# Tuning a nanobody against a Bacteroidota URI-domain protein

The target is a putative endonuclease containing a URI domain, from Bacteroidota.

Target sequence: MAELVDLSADRQARFKLLTMITVYAISNLKTNYIYVGMTSNLKERINRHNSGRERTTKPYLPFELIFSEVCNDRKEGRIKEKYWKSGIGKEKLKALRDSTK

Starting nanobody: QLQLVESGGGLVQPGGSLRLSCEASGFTFSKSNMGWYRQAPGKQRELVAVILNVGDTFYADSVKGRFTISRDNAKNTVYLQMNSLRPEDTAIYYCAKSRTLSFGSDDDENNYWGKGTPVTVSS

Backbone model:
């Protein structure tokens, strides 16, 4: 974690890394299910989905990651998440999922 | 014997254009998703654009509106038209058979790479 009182250039870089957000899409390739989310720790979140610790997605496991996009902050992450949850975004993700079979 | 051969790189002034080509062999090109990646000196390789076997395209935010990916399945070739080039576009550009789209993160191990074609944008 960054220290509380010193925001030098080195610590600003570490602060930026700690606030970065990844927007992602996972899919169960046996069904048409696609889930879009955002997280500060993608590997941990995917592991939680696949270990059944995420209630919303548990009925559809197992999952493969099909898309991710690193964002500079939570605000950008929410904009991107909204896009990928939209009708247009979901149709692009379905095309991506279907192309990976 | 998967092979990817990139061409079309070079030195260009800011604002200029280049068209990269990648000839592919050793796999069923028409059923494969193809992508362009780039690696600047001292930076991680990053995904630039992908075109799906069915034609849908995806772009990194940094190149949207300036770059266009396309494919010609009859020639087993994927293209990257790069317009309005900027110094920050300077990199070695790699063609790849792509499976998972990861923008802005470490993009290792899931793709097959060409040897790359260098692009330098400088006055």
């Amino acid at each position: 974690m960054a220290e509380l009182v010193d925001l030098s250039a080195d610590r600003q870089a570490r602060f930026k890394l700690l606030t970065m957000i990844t927007v992602y899409a996972i899919s169960n390739l046996k069904t048409n299910y696609i889930y879009v989310g955002m997280t500060s720790n993608l590997k941990e979140r995917i592991n939680r989905h696949n270990s059944g610790r995420e209630r919303t997605t548990k009925p559809y496991l197992p999952f493969e990651l099909i898309f991710s996009e690193v964002c500079n902050d939570r605000k950008e992450g929410r904009i991107k998440e909204k896009y990928w949850k939209s009708g247009i975004g979901k149709e692009k993700l379905k095309a991506l999922r279907d192309s990976t079979k | 014997q998967l092979q990817l051969v990139e061409s079309g790189g070079g030195l260009v002034q800011p604002g200029g254009s280049l068209r990269l080509s990648c000839e592919a062999s050793g796999f069923t090109f028409s059923k494969s998703n193809m992508g362009w990646y780039r690696q600047a000196p001292g930076k991680q390789r990053e995904l630039v654009a992908v075109i799906l076997n069915v034609g849908d395209t995806f772009y990194a935010d940094s190149v949207k509106g300036r770059f266009t990916i396309s494919r010609d399945n009859a020639k087993n070739t994927v293209y990257l038209q790069m317009n309005s080039l900027r110094p920050e576009d300077t990199a070695i550009y790699y063609c790849a058979k792509s499976r998972t789209l990861s923008f802005g993160s470490d993009d290792d191990e899931n793709n097959y790479w060409g040897k790359g074609t260098p692009v330098t944008v400088s006055s």

All structures and changes in binding described here come from computation, not measurement.

## Variant 1: T100→I/D106→V

The binder is altered by T100→I/D106→V, both in its CDR3 loop. Its predicted grip is thereby greatly loosened relative to the parent, the best design so far, which here is the starting nanobody.

Binder T100 rests against target strand residues L65 and I66, while binder D106 has no lasting partner. The variant has no reliable placement on the target. Isoleucine trades threonine's hydroxyl for extra hydrocarbon and may crowd the strand, but either mutation could be responsible.

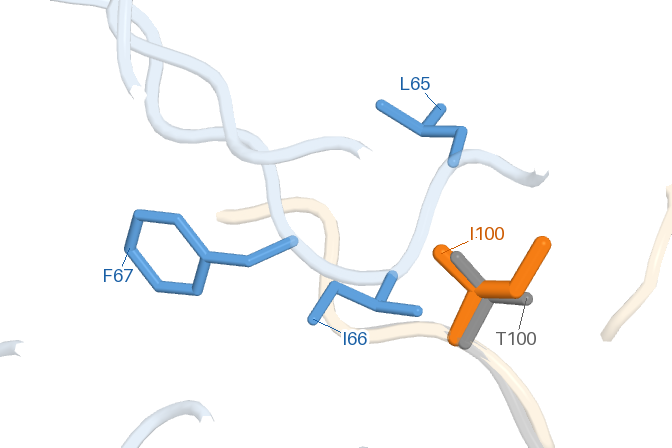
T100→I near target L65, I66 and F67, with the old side chain gray, the new one orange and target residues blue. Dashes in these pictures mark polar contacts in a single prediction; the text counts only contacts that most of the models share.

## Variant 2: L52→Y

With L52→Y in CDR2, modelled binding drops sharply. The leucine nestles against A95, L96 and S99 on a target helix, whereas the tyrosine version finds no convincing bound position. A long, rigid ring with a polar tip is probably more than this spot can accommodate.

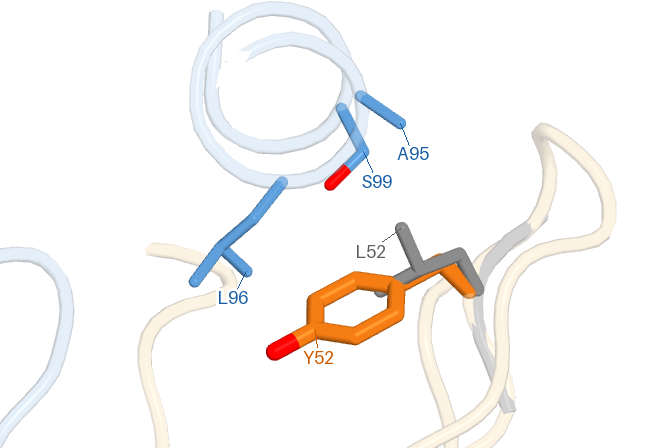
L52→Y laid onto the parent's pose, beside target A95, L96 and S99.

## Variant 3: F103→L

According to the structural model, F103→L greatly decreases binding. In the parent, this CDR3 phenylalanine lies against target F67 and E69 while its backbone hydrogen-bonds to the backbone of target S68 and V70, much as neighboring strands pair in a sheet.

With leucine, no clear complex forms in the model. Leucine is also hydrophobic and offers the same backbone groups, so the broad, flat ring seems to be what matters.

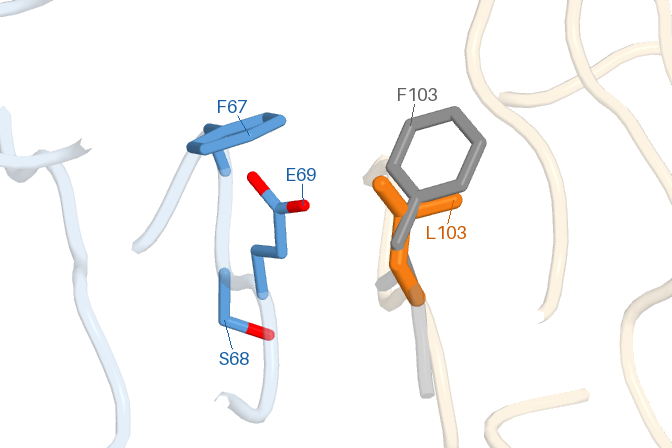
F103→L next to target F67, S68 and E69.

## Variant 4: N53→D/L101→Y

The predicted consequence of N53→D/L101→Y is severely weakened binding. N53, in CDR2, only grazes target S99. L101, in CDR3, touches both F67 on the target's strand and L96 on its helix, and pairs its backbone with target S68.

The variant cannot be placed with confidence. Tyrosine may overfill the hydrophobic space between strand and helix, though the new negative charge at binder position 53 could also hurt.

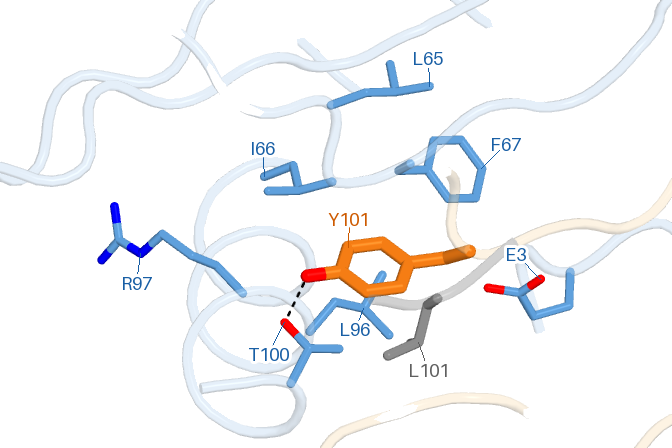
L101→Y among target residues including L65, I66, F67 and L96.

## Variant 5: S102→N

Changing CDR3 by S102→N loosens the binder's predicted hold dramatically. The serine makes a hydrogen bond to target S68, and with asparagine the whole binding arrangement becomes uncertain. An amide can form hydrogen bonds too, but its longer reach may be a poor match where two backbones run so close together.

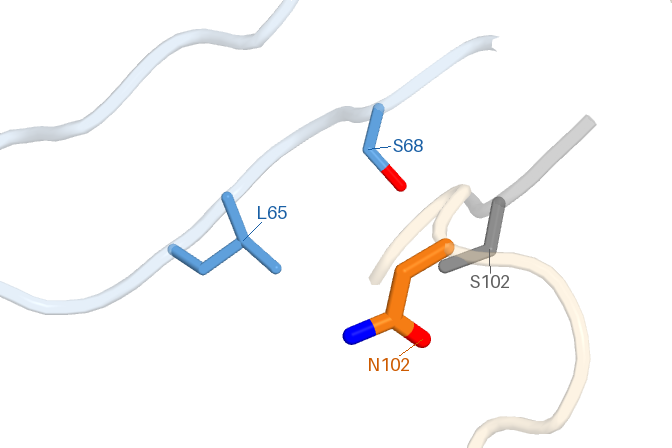
S102→N alongside target L65 and S68.

## Variant 6: N53→K/D56→I

Next comes N53→K/D56→I in CDR2, and binding rises, per the model. Where binder N53 only brushed target S99, lysine settles against it. Binder D56 had a glancing contact with target A95, while isoleucine leans on target K92.

Both new side chains offer more hydrocarbon to the helix, and isoleucine may suit the nonpolar stem of the target's lysine. Neither mutation can claim the gain alone. Both are carried forward in the new parent.

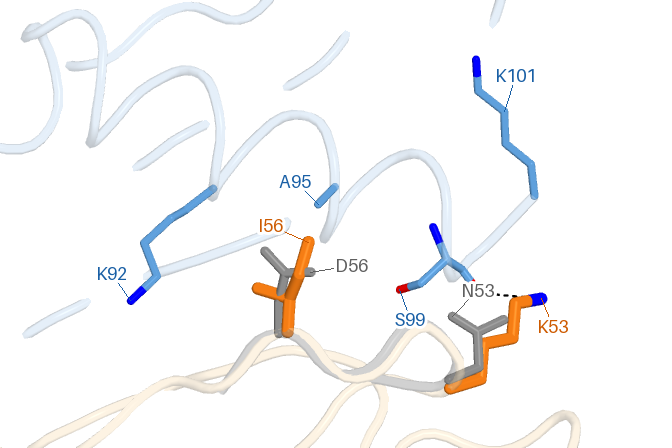
N53→K and D56→I with target K92, A95, S99 and K101.

## Variant 7: G104→L

In the structural model, G104→L decreases binding steeply. This CDR3 glycine makes only faint contact with target V70, yet the leucine variant has no dependable binding mode. Coming just after the paired stretch of backbone, glycine may allow a bend or a close approach that a bulky residue prevents.

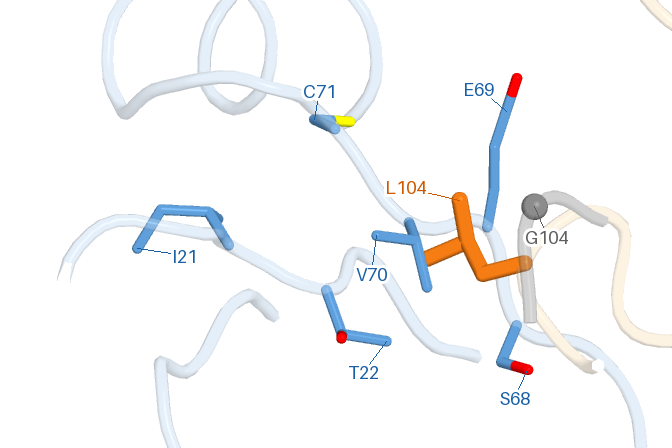
G104→L superimposed on the parent's pose, near target S68, E69, V70 and C71.

## Variant 8: T57→M/S105→L

The expected result of T57→M/S105→L is weaker binding. In CDR2, methionine keeps threonine's backbone hydrogen bond to target K92. In CDR3, leucine skims target V70 just as serine did. These unchanged contacts do not explain the loss.

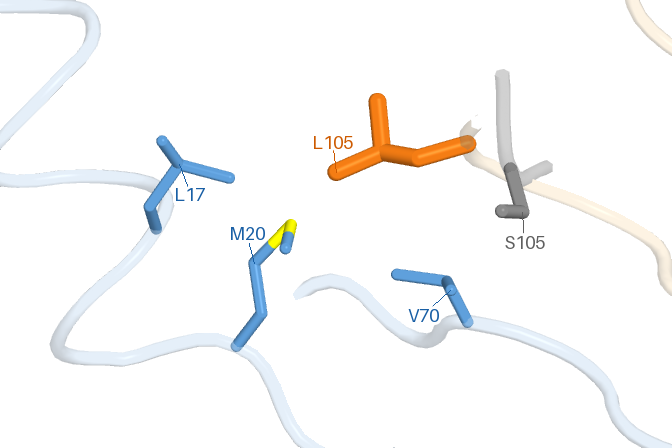
S105→L near target L17, M20 and V70.

## Variant 9: L52→Y/R99→G

The binder takes on L52→Y/R99→G, and its computed grip becomes far looser. In the parent, L52 sits against target A95 and L96, and CDR3's R99 scarcely reaches target T100. The variant has no well-defined position. Tyrosine alone was damaging in variant 2, so it may be enough to account for this result.

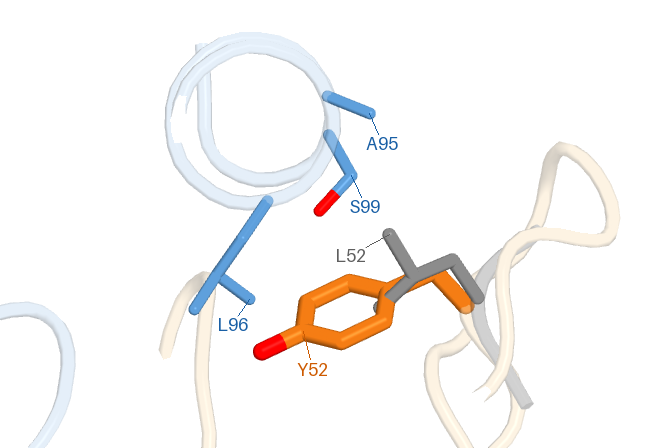
L52→Y overlaid on the parent's pose, facing target A95, L96 and S99.

## Variant 10: S102→Y/F103→H

With S102→Y/F103→H, modelled binding falls a long way. The parent uses these residues to hydrogen-bond to target S68 and cover target F67 and E69, and the variant yields no trustworthy complex. Tyrosine is much larger than serine, and histidine is smaller and more polar than phenylalanine, so either could upset the strand pairing.

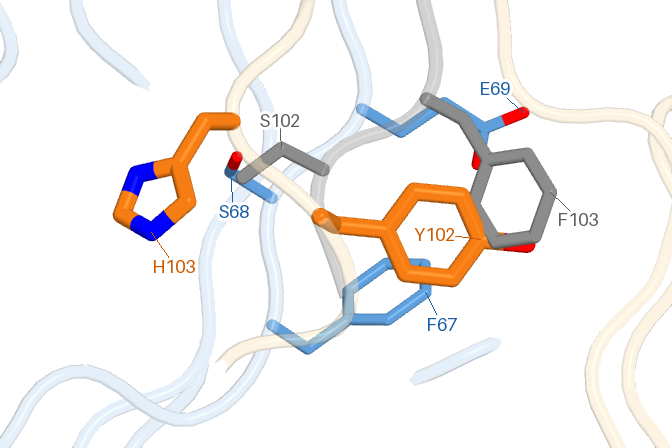
S102→Y and F103→H laid onto the parent's pose, with target F67, S68 and E69.

## Variant 11: F58→Y/G104→Y

According to the model, F58→Y/G104→Y strongly decreases binding. F58, in CDR2, presses against target W84, K92 and L96, while binder G104 lightly touches target V70. How the variant would sit is unresolved. One mutation brings a hydroxyl to a largely nonpolar patch and the other adds a ring where there was no side chain, and both are plausible causes.

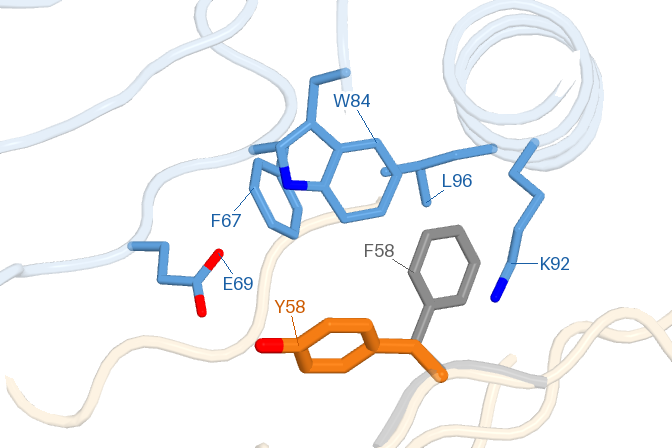
F58→Y superimposed on the parent's pose, amid target F67, E69, W84, K92 and L96.

## Variant 12: L52→V/R99→G

The computed consequence of L52→V/R99→G is much weaker binding. Valine still reaches target L96 and picks up target S99, but gives up leucine's contact with target A95. Glycine loses the arginine's marginal contact with target T100.

The shorter valine may fill the space against the helix less well, or glycine may make CDR3 too flexible. This pair cannot separate the two effects.

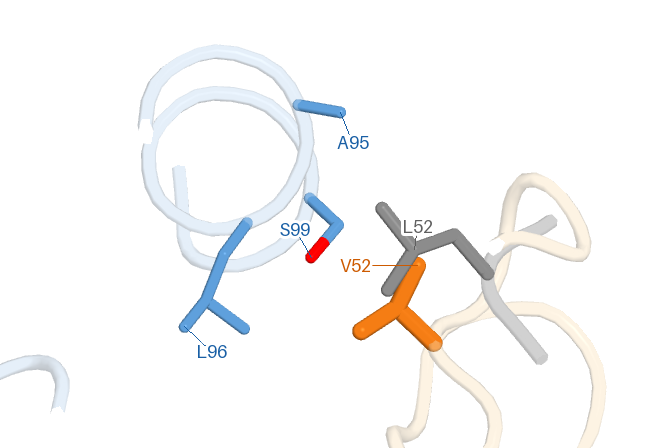
L52→V beside target A95, L96 and S99.

## Variant 13: F58→I

Altering the binder by F58→I greatly slackens its predicted hold. Phenylalanine spans target W84, K92 and L96, but with isoleucine the model settles on no clear placement. As at binder position 103, a branched hydrocarbon appears unable to replace the reach and flat face of an aromatic ring.

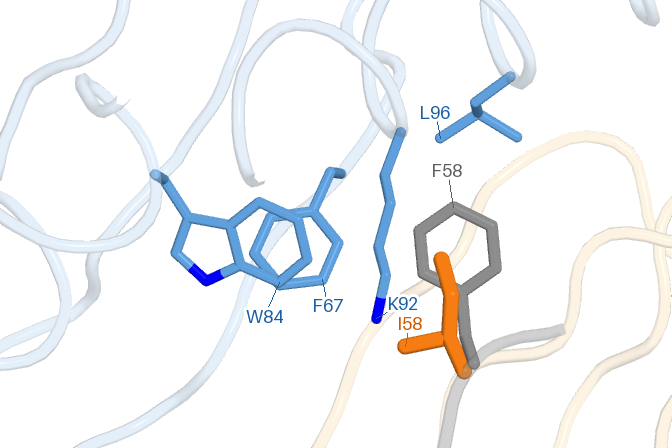
F58→I with target F67, W84, K92 and L96.

## Variant 14: F58→Y/T100→I

Next is F58→Y/T100→I, and binding plunges, per the model. The parent's F58 meets target W84, K92 and L96, and its T100 meets target L65 and I66. The variant's contacts are too uncertain to read. Each mutation has now appeared in two heavily penalized pairs, which casts suspicion on both without isolating either.

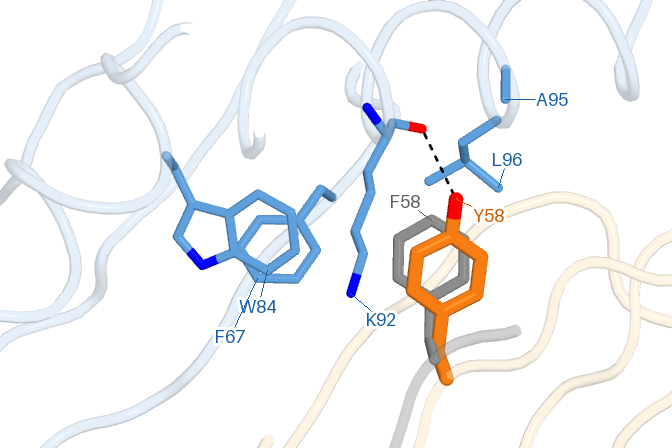
F58→Y near target F67, W84, K92, A95 and L96.

## Variant 15: S105→G

The structural model indicates that S105→G increases binding. Serine and glycine both just brush target V70, so the direct contact does not explain the gain.

Glycine's backbone freedom may let CDR3 lie more comfortably along the target strand. That would fit the decline in variant 8, which put leucine here, albeit alongside another mutation. S105→G joins N53→K/D56→I in the parent.

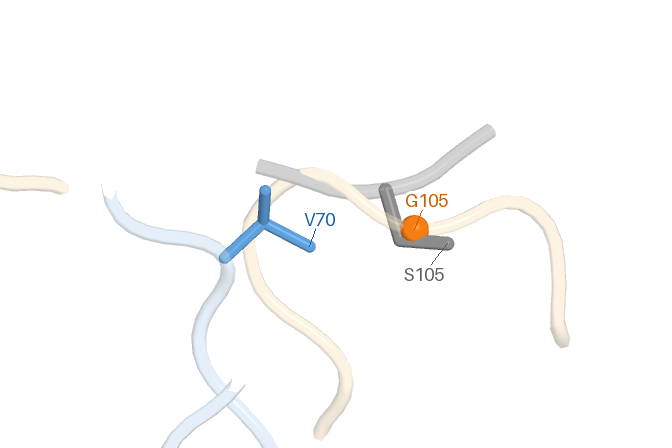
S105→G next to target V70.

## Variant 16: L101→T

The predicted effect of L101→T is greatly weakened binding. Threonine still touches target F67 and L96 and keeps the backbone hydrogen bond to target S68, but the one to target I66 disappears.

Other positions suffer too: binder F58 loses target F67, and binder T100 loses target L65 and I66. Leucine seems to seat the surrounding interface in a way that a smaller, more polar residue cannot.

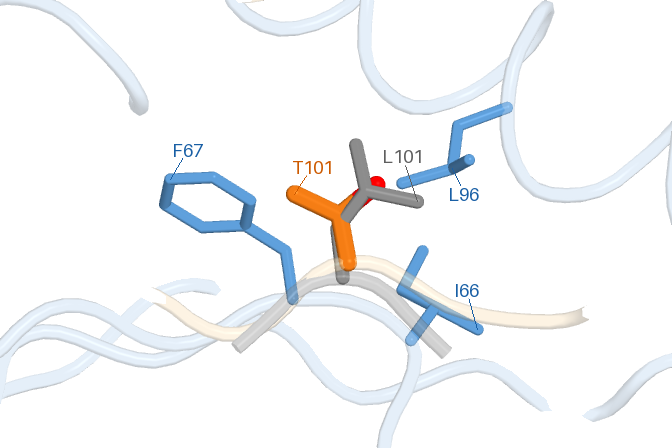
L101→T with target I66, F67 and L96.

## Variant 17: G104→Y

The binder is changed by G104→Y, and its expected grip is far looser. Glycine's slight contact with target V70 gives way to a complex with no reliable geometry. Leucine and tyrosine have now each been costly on their own here, suggesting a need for glycine's small size or flexibility.

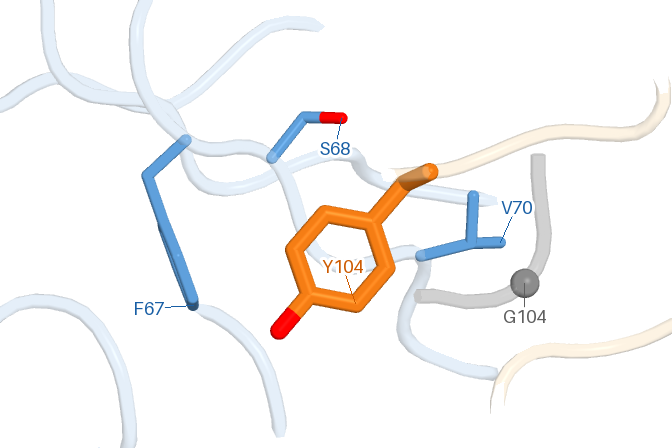
G104→Y overlaid on the parent's pose, near target F67, S68 and V70.

## Variant 18: T100→I/S102→P

With T100→I/S102→P, computed binding drops heavily. The parent's threonine lies along target L65 and I66 and its serine bonds to target S68, while the variant lacks a credible bound position. Proline removes the serine hydroxyl and constrains the backbone between two strand-pairing residues. That is a likely cause, though isoleucine may contribute.

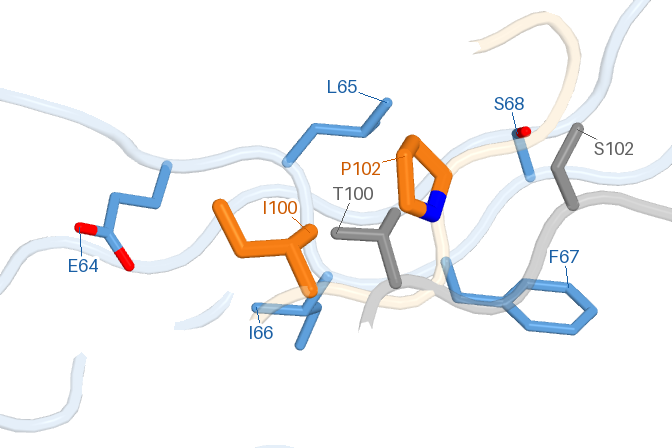
T100→I and S102→P along target residues E64 to S68.

## Variant 19: N33→G/L52→Y

According to the structural model, N33→G/L52→Y sharply decreases binding. Glycine removes the CDR1 side chain that hydrogen-bonds to target S99, and tyrosine replaces the leucine facing target A95 and L96. As with every variant carrying L52→Y, the placement is unreliable, so the cost of losing binder N33 remains unknown.

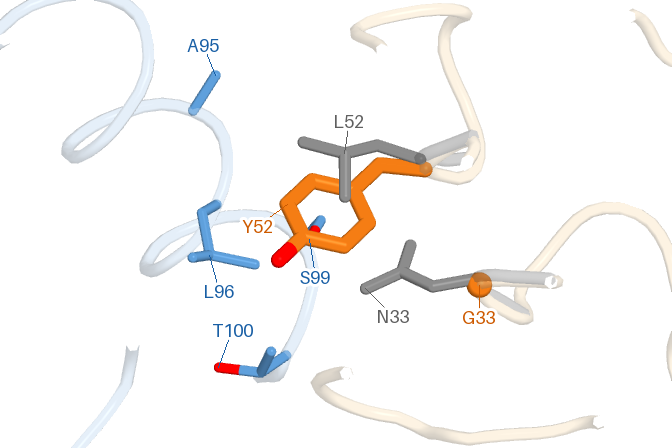
N33→G and L52→Y laid onto the parent's pose, with target A95, L96, S99 and T100.

## The best design

The best design is variant 15, which carries N53→K/D56→I/S105→G. It is predicted to bind far better than the starting nanobody. Its interface is modelled with confidence and includes a hydrogen bond from binder K53 to the backbone of target S99.

Final sequence: QLQLVESGGGLVQPGGSLRLSCEASGFTFSKSNMGWYRQAPGKQRELVAVILKVGITFYADSVKGRFTISRDNAKNTVYLQMNSLRPEDTAIYYCAKSRTLSFGGDDDENNYWGKGTPVTVSS

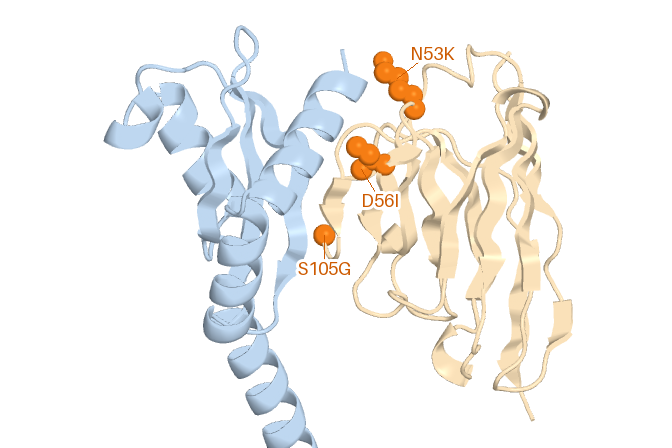
The final complex, with the target pale blue, the binder pale orange and the side chains that differ from the start as orange spheres.

## What this target wants from a binder

The predictions favor a CDR3 that pairs its backbone with the target strand from I66 to V70. On the binder, that stretch does best with a medium-sized hydrophobic leucine at 101, a small hydrogen-bonding serine at 102 and an aromatic phenylalanine at 103, followed by glycines at 104 and 105. Threonine is the safer choice at binder position 100, although it is only ever replaced alongside another mutation.

Against the target's helices, the predictions favor binder L52 on target A95 and L96, and binder F58 among target F67, W84, K92 and L96. Binder K53 and I56, taken together, add packing on target S99 and K92. The best design also keeps the hydrogen bonds from binder N33 to target S99 and from binder T57 to target K92.

The changes to avoid in the binder are tyrosine at 52, branched hydrocarbons in place of the rings at 58 and 103, a small polar residue at 101, and larger side chains at 102 or 104. Even conservative swaps in this core carry large predicted costs, while the predicted gains come from positions at its edge that start out hardly touching the target.